# Designing a minibinder against a homing endonuclease

Target, a homing endonuclease from unclassified Caudoviricetes: MEDYKRKVYPTNANGNLEIIKYINCSNVEVRFVDTGFVTTARMDSIRDGCVKDRLCKSVFGIGFIGDGEFKVSVKRKQTKAYKSWFRMLERCYSKKLHKKYPTYIGCAVHPDWHNFQTFAKWYYDNYPSDGNKYDLDKDILIEGNKVYSASACSFVTRRENTVKARAKSYTFKSPKGVDITIYNMAEFCRSNDLCHKMMSSVFNGRAKSHKGWTKSNHSSNQ

Starting binder, 63 residues: MLNLSQLSDEQLAELIDAYEAAGREQAEYYRRNGLSEEEEREMERSYRETIEAFRAELRRRAQ

Computed backbone of the complex, before any changes:
């Protein structure tokens, strides 16, 4: 019993934990040193370093899972709330993403939503129950808003989100040799029986043509 | 010029709190990722100006 008191064990990814109460080999109460998170674990999990700190900021150095009922995955599939939360944090805090899309620099997430449990509760309370698919949006209510929060965010249809992305445009040369500027690639491809992936490849230079469509020579992307 | 007329007083107050809280965490992110002090100051200025727009709207409504 007392032999385990004050003993500290490393974990594979979440820093050190301390045993604070040993009941039996299946019921060991531990506290993570860095975060103070208290949980019960099996002794073999403690020895193997597999005990997880649900308060560890493991998602982009900011987000943590939190202690609560909302799950990251169900039947080995990530929940929609987790995917939305992860991508929100990625947009705000991924250095790799900011190199590719620098317009996200300066975007942030309210600290309450660094805890996945808080975000997930809001997600499920606010996601429309009408059977339609929605995307999380931070700036339809307040144009130019940079902070994700319960007060600024809403769910928008994909049509509404596509219109907001209209500032991204693509110029192609049509099969008839005419320059055509496309503001909604997905809708254009559907209406013209084109493959969106192939048109993107033509634009990016990965393919020479798709059904007679080629990259425009008048692109200002020189 | 933000169009704030459709937001309630409660929403504006919550947005002020959100920007203040997020601004503190944003400064830490900038330090960890090696962004310049100039970039950090510009982001802090941008957040401060946005907060002032929310506060000015609340003051306008109180008159």
């Amino acid at each position: 019993m007392e032999d385990y008191k004050r003993k500290v064990y490393p974990t594979n990814a979440n820093g050190n934990l301390e045993i604070i109460k040993y009941i039996n080999c299946s019921n060991v109460e531990v506290r993570f040193v860095d975060t103070g998170f208290v949980t019960t674990a099996r002794m073999d999990s403690i020895r193997d370093g597999c005990v997880k700190d649900r308060l560890c900021k493991s998602v982009f150095g900011i987000g943590f899972i939190g202690d609560g009922e909302f799950k990251v995955s169900v039947k080995r599939k990530q929940t929609k709330a987790y995917k939305s939360w992860f991508r929100m944090l990625e947009r705000c805090y991924s250095k790799k993403l900011h190199k590719k899309y620098p317009t996200y620099i300066g975007c942030a997430v309210h600290p309450d939503w660094h805890n996945f449990q808080t975000f997930a509760k809001w997600y499920y309370d606010n996601y429309p129950s009408d059977g339609n698919k929605y995307d999380l949006d931070k700036d339809i209510l307040i144009e130019g808003n940079k902070v994700y929060s319960a007060s600024a965010c809403s769910f928008v249809t994909r049509r509404e989100n596509t219109v907001k992305a209209r500032a991204k445009s693509y110029t192609f040369k049509s099969p008839k040799g005419v320059d055509i500027t496309i503001y909604n690639m997905a809708e254009f491809c559907r209406s013209n029986d084109l493959c969106h992936k192939m048109m993107s490849s033509v634009f990016n230079g990965r393919a020479k043509s798709h059904k007679g469509w080629t990259k425009s020579n008048h692109s200002s992307n020189q | 010029m933000l169009n704030l007329s459709q937001l309630s007083d409660e929403q504006l107050a919550e947005l002020i709190d959100a920007y203040e809280a997020a601004g503190r965490e944003q400064a830490e992110y900038y330090r960890r990722n090696g962004l310049s002090e100039e970039e950090e100051r510009e982001m802090e200025r941008s957040y401060r100006e946005t907060i002032e727009a929310f506060r000015a709207e609340l003051r306008r409504r109180a008159q």

The site consisted mostly of target loops. The binder's first helix ran from target Ile142 and Ser151, past Val147 and Pro111, to Tyr93 and Lys95. Binder Tyr19 hydrogen-bonded to target Asn145 and the Lys146 backbone, while Tyr47, on the binder's second helix, bonded to the backbone of target Gly106.

Nothing was measured: all structures and effects on binding were computed predictions. Each trial modified the current lead, the best design up to that point.

## Trial 1

Mutating arginine 32 to proline in the first helix left the ranking about the same, and the starting design remained the current lead. A faint contact with target Gly61 disappeared, as did the hydrogen bond from binder Gln26 to the target's Cys107 backbone, suggesting that neither contributed much.

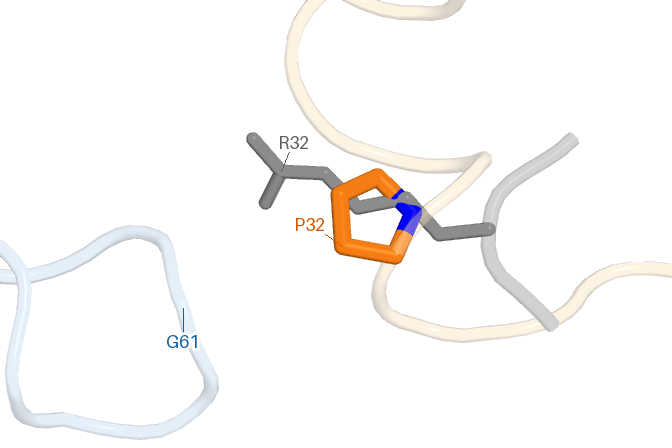
Arginine 32 to proline near target Gly61, with the old side chain gray, the new one orange and the target blue. The close-ups each come from a single predicted structure, whose polar contacts are dashed; only those that persist from model to model count as bonds in the text.

## Trial 2

Glutamine 26 to leucine and tyrosine 29 to arginine, both in the first helix, together ranked better and were carried forward. Position 26 exchanged contacts with target Cys107 and Ala108 for packing against Tyr93 and Gly106, a plausible setting for a nonpolar side chain. Arg29 stayed against target Tyr93 and added hydrogen bonds to the Phe60 and Tyr93 backbones. Either mutation could have supplied the gain.

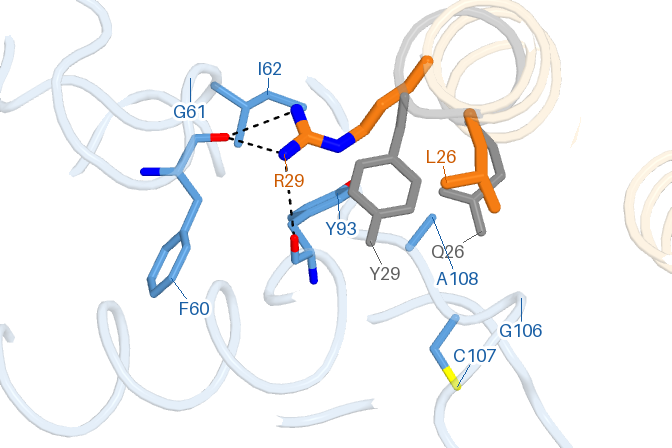
Glutamine 26 to leucine and tyrosine 29 to arginine, with target Phe60, Tyr93, Gly106 and Cys107.

## Trial 3

Leucine 26 to histidine scored far below the current lead. Histidine lost target Tyr93 and only grazed Gly106, and binder Arg29 lost its bonds to the target backbone. A rigid, polar ring apparently fitted poorly where leucine had sat.

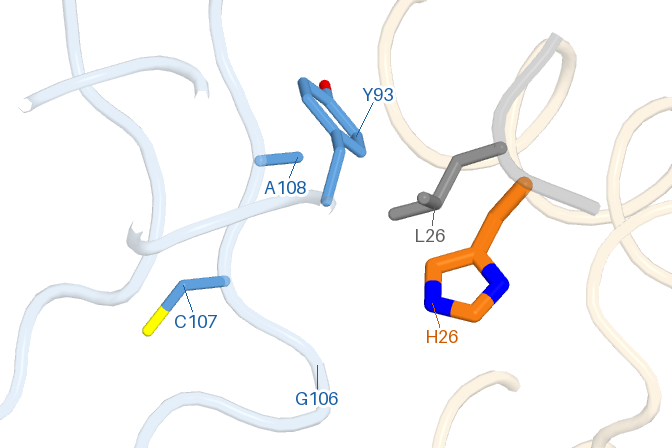
Leucine 26 to histidine beside target Tyr93 and Gly106.

## Trial 4

Asparagine 33 to aspartate left predicted affinity essentially unchanged and was not kept. This first-helix position still lay against target Lys95 and now formed a salt bridge with it. Such pairs often yield little, because water competes for the charges.

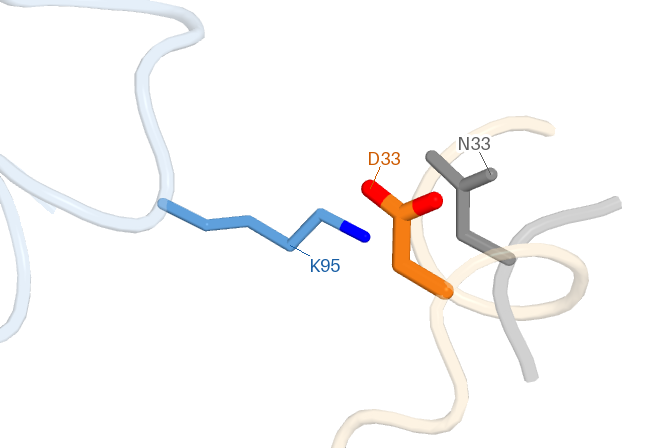
Asparagine 33 to aspartate beside target Lys95.

## Trial 5

A variant combining leucine 2 to tyrosine, leucine 26 to glutamine, tyrosine 30 to tryptophan and asparagine 33 to tyrosine ranked worse. Tyr2 settled against target Ile142 and Glu143, and Tyr33 hydrogen-bonded to target His98. However, Gln26 left target Tyr93 for its original partners, and Trp30 lacked tyrosine's bond to the target's Gly106 backbone. These losses may have outweighed the additions.

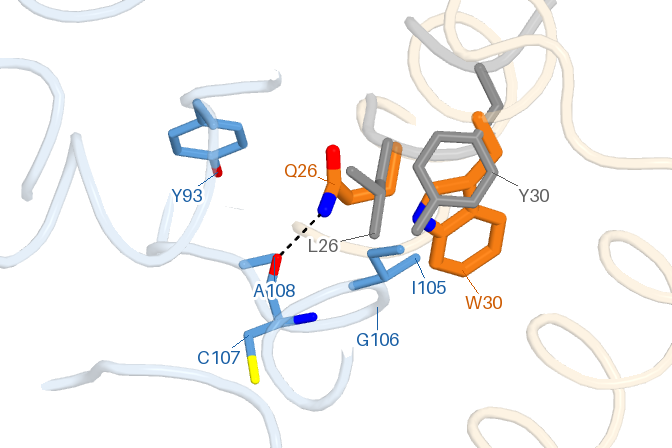
Leucine 26 to glutamine and tyrosine 30 to tryptophan, with target Tyr93, Gly106 and Cys107.

## Trial 6

With leucine 15 to proline, glutamate 25 to alanine, tyrosine 30 to tryptophan and methionine 43 to phenylalanine, predicted affinity decreased sharply. The binder could no longer be placed reliably. Leu15 had rested against target Ile142 and Ser151, and proline there may have disrupted the first helix, although its effect was not isolated.

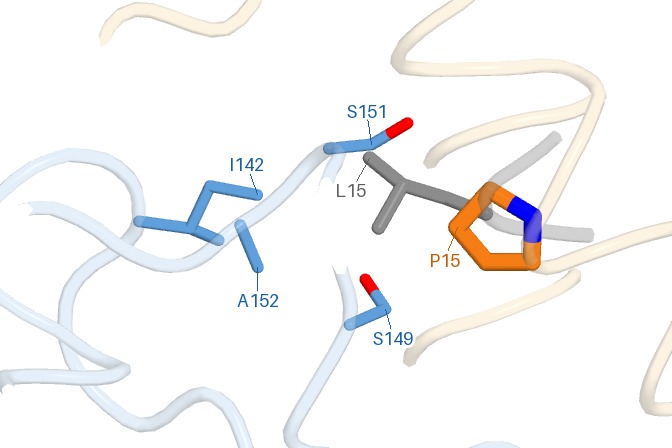
Leucine 15 to proline, overlaid on the current lead's pose near target Ile142 and Ser151.

## Trial 7

Glutamine 11 to glutamate, alanine 22 to glycine, arginine 29 to alanine and alanine 56 to glutamate gave a design far inferior by the score. The binder shifted, Gly22 lost target Val147, and Ala29 still met target Tyr93 but without arginine's hydrogen bonds. Neither new glutamate held a contact. Lost packing and a helix loosened by glycine were both plausible causes.

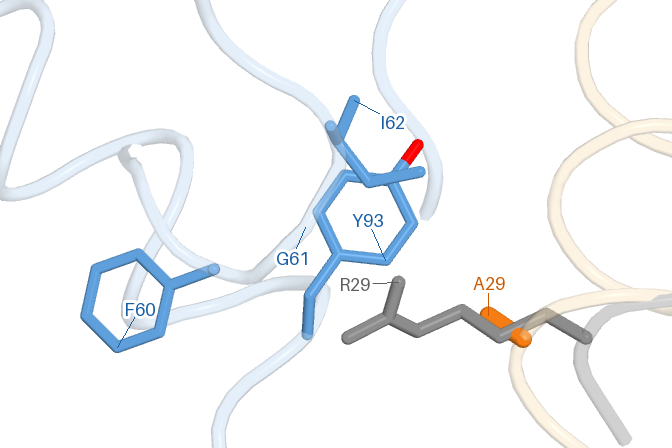
Arginine 29 to alanine near target Phe60 and Tyr93.

## Trial 8

On its own, leucine 26 to alanine was predicted to bind worse. The methyl group fell short of target Tyr93 and Gly106, and binder Arg29 lost its bond to the Tyr93 backbone. Being nonpolar seemed insufficient here without leucine's reach.

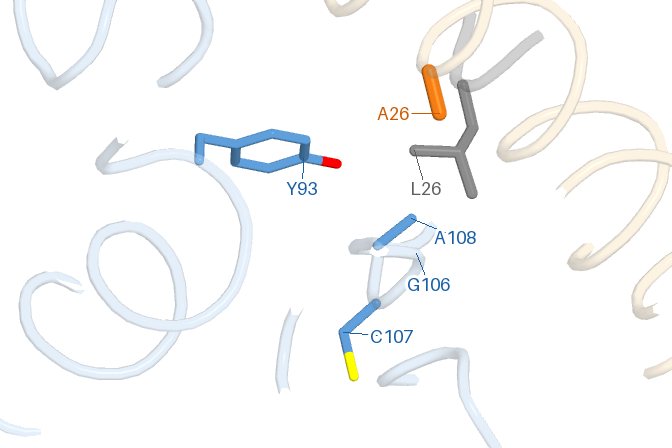
Leucine 26 to alanine, with target Tyr93 and Gly106.

## Trial 9

Pairing alanine 22 to arginine with leucine 26 to valine ranked far worse. No dependable bound arrangement emerged. Ala22 had sat directly against target Val147, so a long, charged replacement probably lacked room, though valine may have shared the blame.

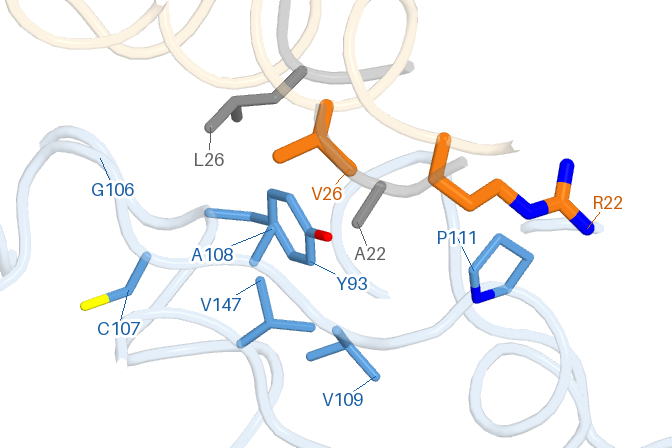
Alanine 22 to arginine and leucine 26 to valine, overlaid on the current lead's pose near target Tyr93, Ala108 and Val147.

## Trial 10

Asparagine 3 to leucine, glutamate 14 to leucine, leucine 15 to isoleucine and alanine 18 to leucine together scored far below the current lead. Leu3 reached target Leu141 and Leu18 reached target Val147. Yet target Ser151 lost its hydrogen bond from position 14 and its packing with position 15, and binder Ala21 left target Pro111. Extra hydrophobic surface apparently could not replace the original fit.

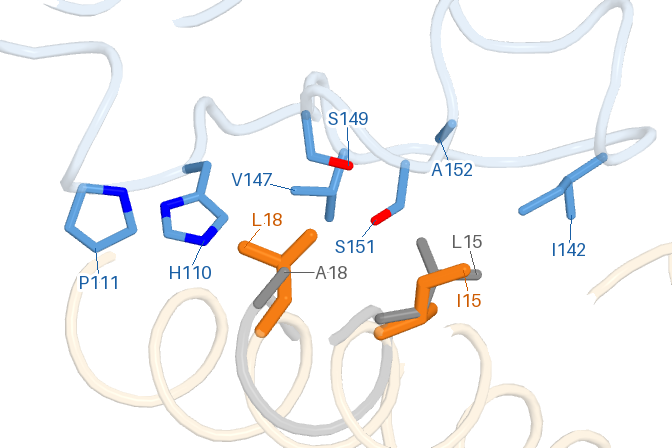
Leucine 15 to isoleucine and alanine 18 to leucine, with target His110, Ile142, Val147 and Ser151.

## Trial 11

The variant carrying glutamine 6 to alanine, alanine 22 to arginine, asparagine 33 to serine and tyrosine 47 to leucine was predicted to bind far worse. As with the previous Arg22 variant, its placement was uncertain. Crowding was again a possible cause, and leucine also lacked the hydroxyl with which Tyr47 had bonded to target Gly106.

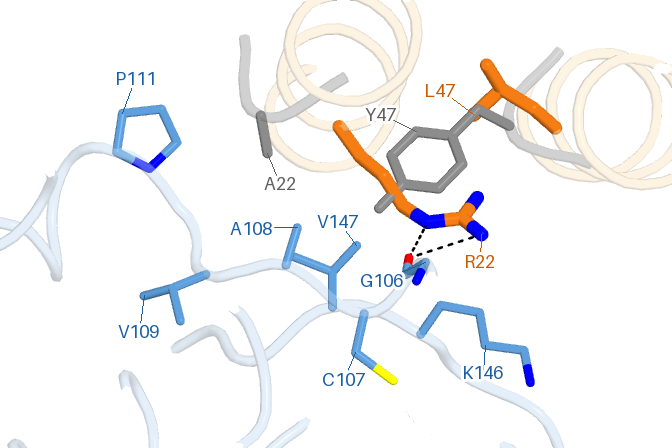
Alanine 22 to arginine and tyrosine 47 to leucine, with target Gly106, Lys146 and Val147.

## Trial 12

Methionine 43 to leucine, in the second helix, scored about level with the current lead and was not adopted. Either side chain merely brushed target Gly106. Binder Tyr19 and Tyr47 stopped packing against target Lys146 at no evident cost.

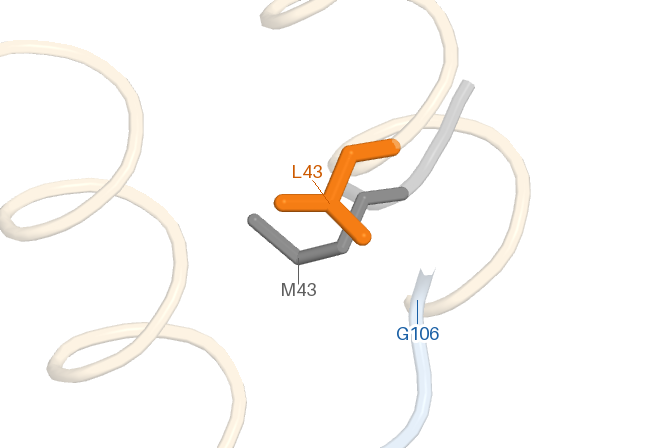
Methionine 43 to leucine near target Gly106.

## Trial 13

After glutamine 11 to glutamate and leucine 26 to valine, predicted affinity decreased. Position 11 remained at the fringe of target Ser151, whereas Val26 lost target Tyr93 and Gly106 and only skimmed Ala108. The binder shifted, bringing its Tyr30 to target Cys92 and His98. Like alanine, valine was probably too short.

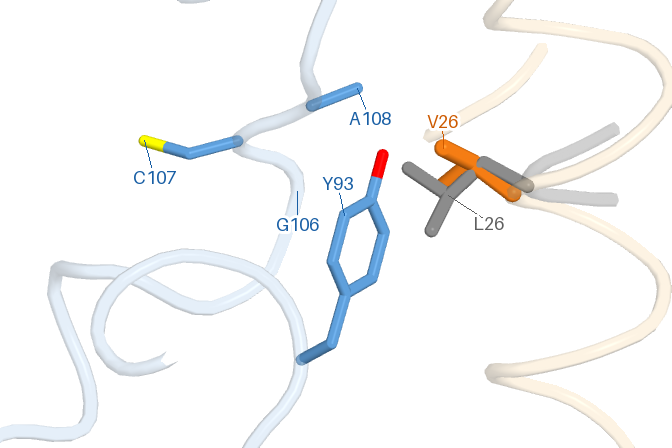
Leucine 26 to valine, with target Tyr93, Gly106 and Ala108.

## Trial 14

Leucine 35 to histidine was superior by the score, and this variant became the current lead. The position lay in the loop between the binder's helices, and neither residue made lasting contact with the target. The contacts did not explain the gain.

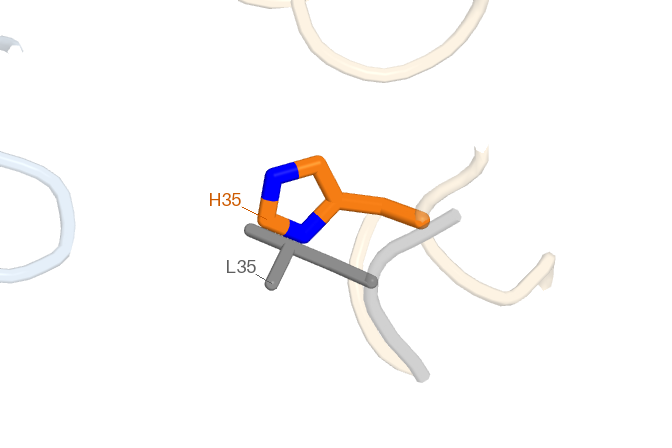
Leucine 35 to histidine, with no target residue close enough to be drawn.

## Trial 15

Leucine 26 to arginine with tyrosine 47 to aspartate ranked far worse. Arg26 kept none of leucine's contacts with target Tyr93, Gly106 and Ala108. Asp47 formed a salt bridge with target Lys146 but gave up Val147 and the Gly106 backbone bond. Charge seemed a poor substitute for close packing.

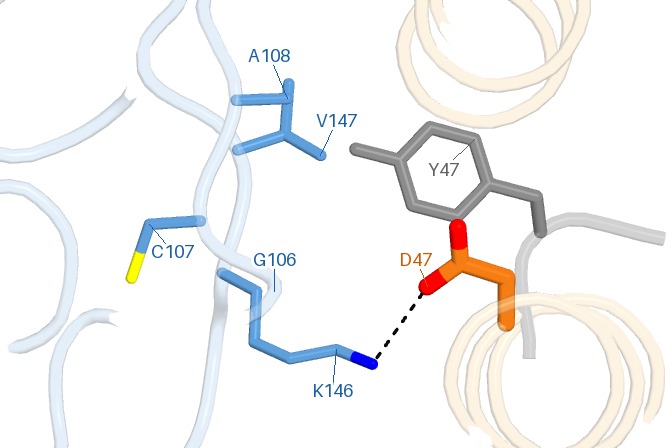
Tyrosine 47 to aspartate, with target Gly106, Lys146 and Val147.

## Trial 16

Combining leucine 2 to histidine, leucine 15 to tryptophan, alanine 18 to isoleucine and tyrosine 19 to threonine scored below the current lead. Trp15 spread across the target loop from Ile142 to Ala152, and Ile18 reached target Val147, but Thr19 lost tyrosine's hydrogen bonds and packing. The binder shifted, and its Glu14, Ala21 and Ala22 lost their partners. Bulk nearby apparently failed to compensate.

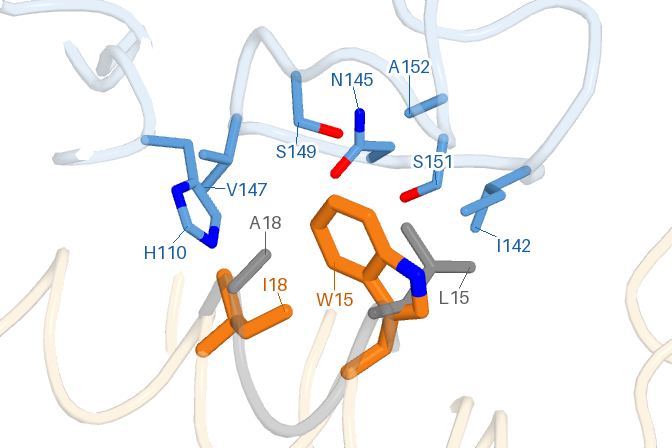
Leucine 15 to tryptophan and alanine 18 to isoleucine, with target His110, Ile142 and Val147.

## Trial 17

Arginine 29 to glutamate plus serine 46 to threonine ranked about the same, leaving the current lead in place. Glu29 lost arginine's hydrogen bonds but lay against target Ile62 and Tyr93, while Thr46 stayed clear of the target. Tolerance of this charge reversal suggested that packing mattered more than charge at position 29.

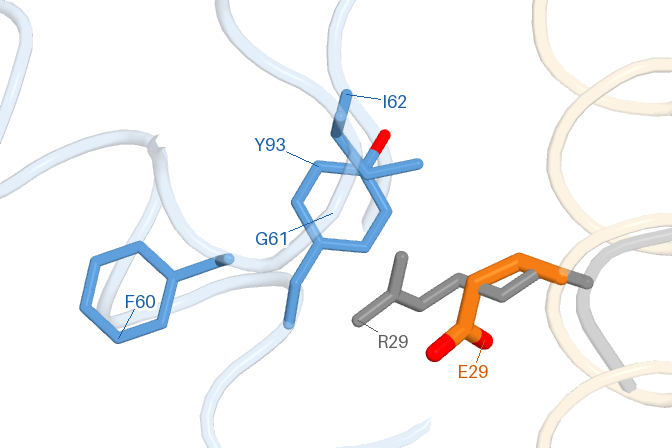
Arginine 29 to glutamate near target Phe60, Ile62 and Tyr93.

## Trial 18

With leucine 2 to lysine, glutamine 6 to glycine, arginine 29 to phenylalanine and asparagine 33 to aspartate, predicted affinity increased, and all were kept. Phe29 traded hydrogen bonds for nonpolar contact with target Ile62 and Tyr93. Asp33 engaged target Lys95 through a salt bridge and a backbone hydrogen bond, and binder Arg32 bonded to the target's Gly61 backbone. Lys2 and Gly6, in the binder's opening loop, made little or no contact. No single mutation could be credited, and Asp33 alone had earlier been neutral.

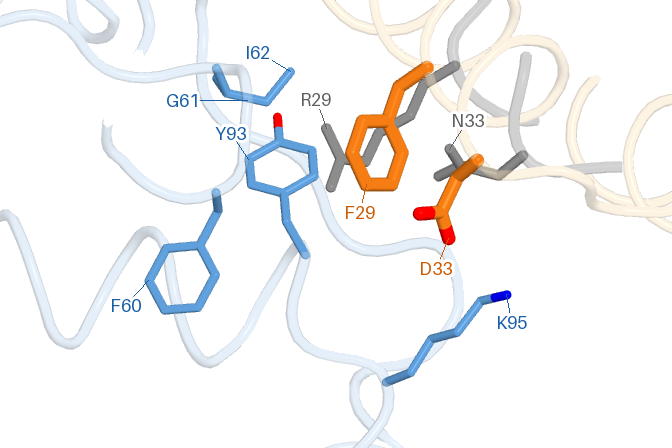
Arginine 29 to phenylalanine and asparagine 33 to aspartate, with target Gly61, Ile62, Tyr93 and Lys95.

## The final design

The best design overall came from trial 18: MKNLSGLSDEQLAELIDAYEAAGRELAEFYRRDGHSEEEEREMERSYRETIEAFRAELRRRAQ

It ranked far better than the start, with a confidently predicted interface. Its retained changes were Lys2, Gly6, Leu26, Phe29, Asp33 and His35.

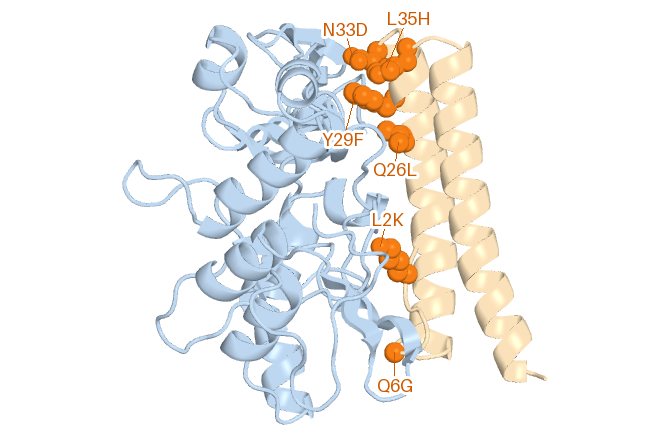
The final complex, with the target pale blue, the binder pale orange and side chains that differ from the start as orange spheres.

## What this target wants from a binder

The predictions most clearly favored leucine at binder position 26, against target Tyr93, Gly106 and Ala108. Shorter, polar or charged replacements ranked worse, although only alanine and histidine were tested alone. Position 29 appeared to need enough side chain to cover target Tyr93, whatever its charge. The best design used phenylalanine there, with Asp33 facing target Lys95, and histidine was favored at position 35 without any contact to explain it.

Evidence elsewhere came from combined mutations and was less certain. It favored keeping binder Tyr19 and Tyr47, whose rings met target Val147 while their hydroxyls bonded to loop backbone. It also favored a small Ala22 against Val147, Leu15 against target Ile142 and Glu14 bonded to target Ser151. The predictions argued against arginine or glycine at position 22, proline at position 15, and trading these fitted contacts for extra bulk or a salt bridge.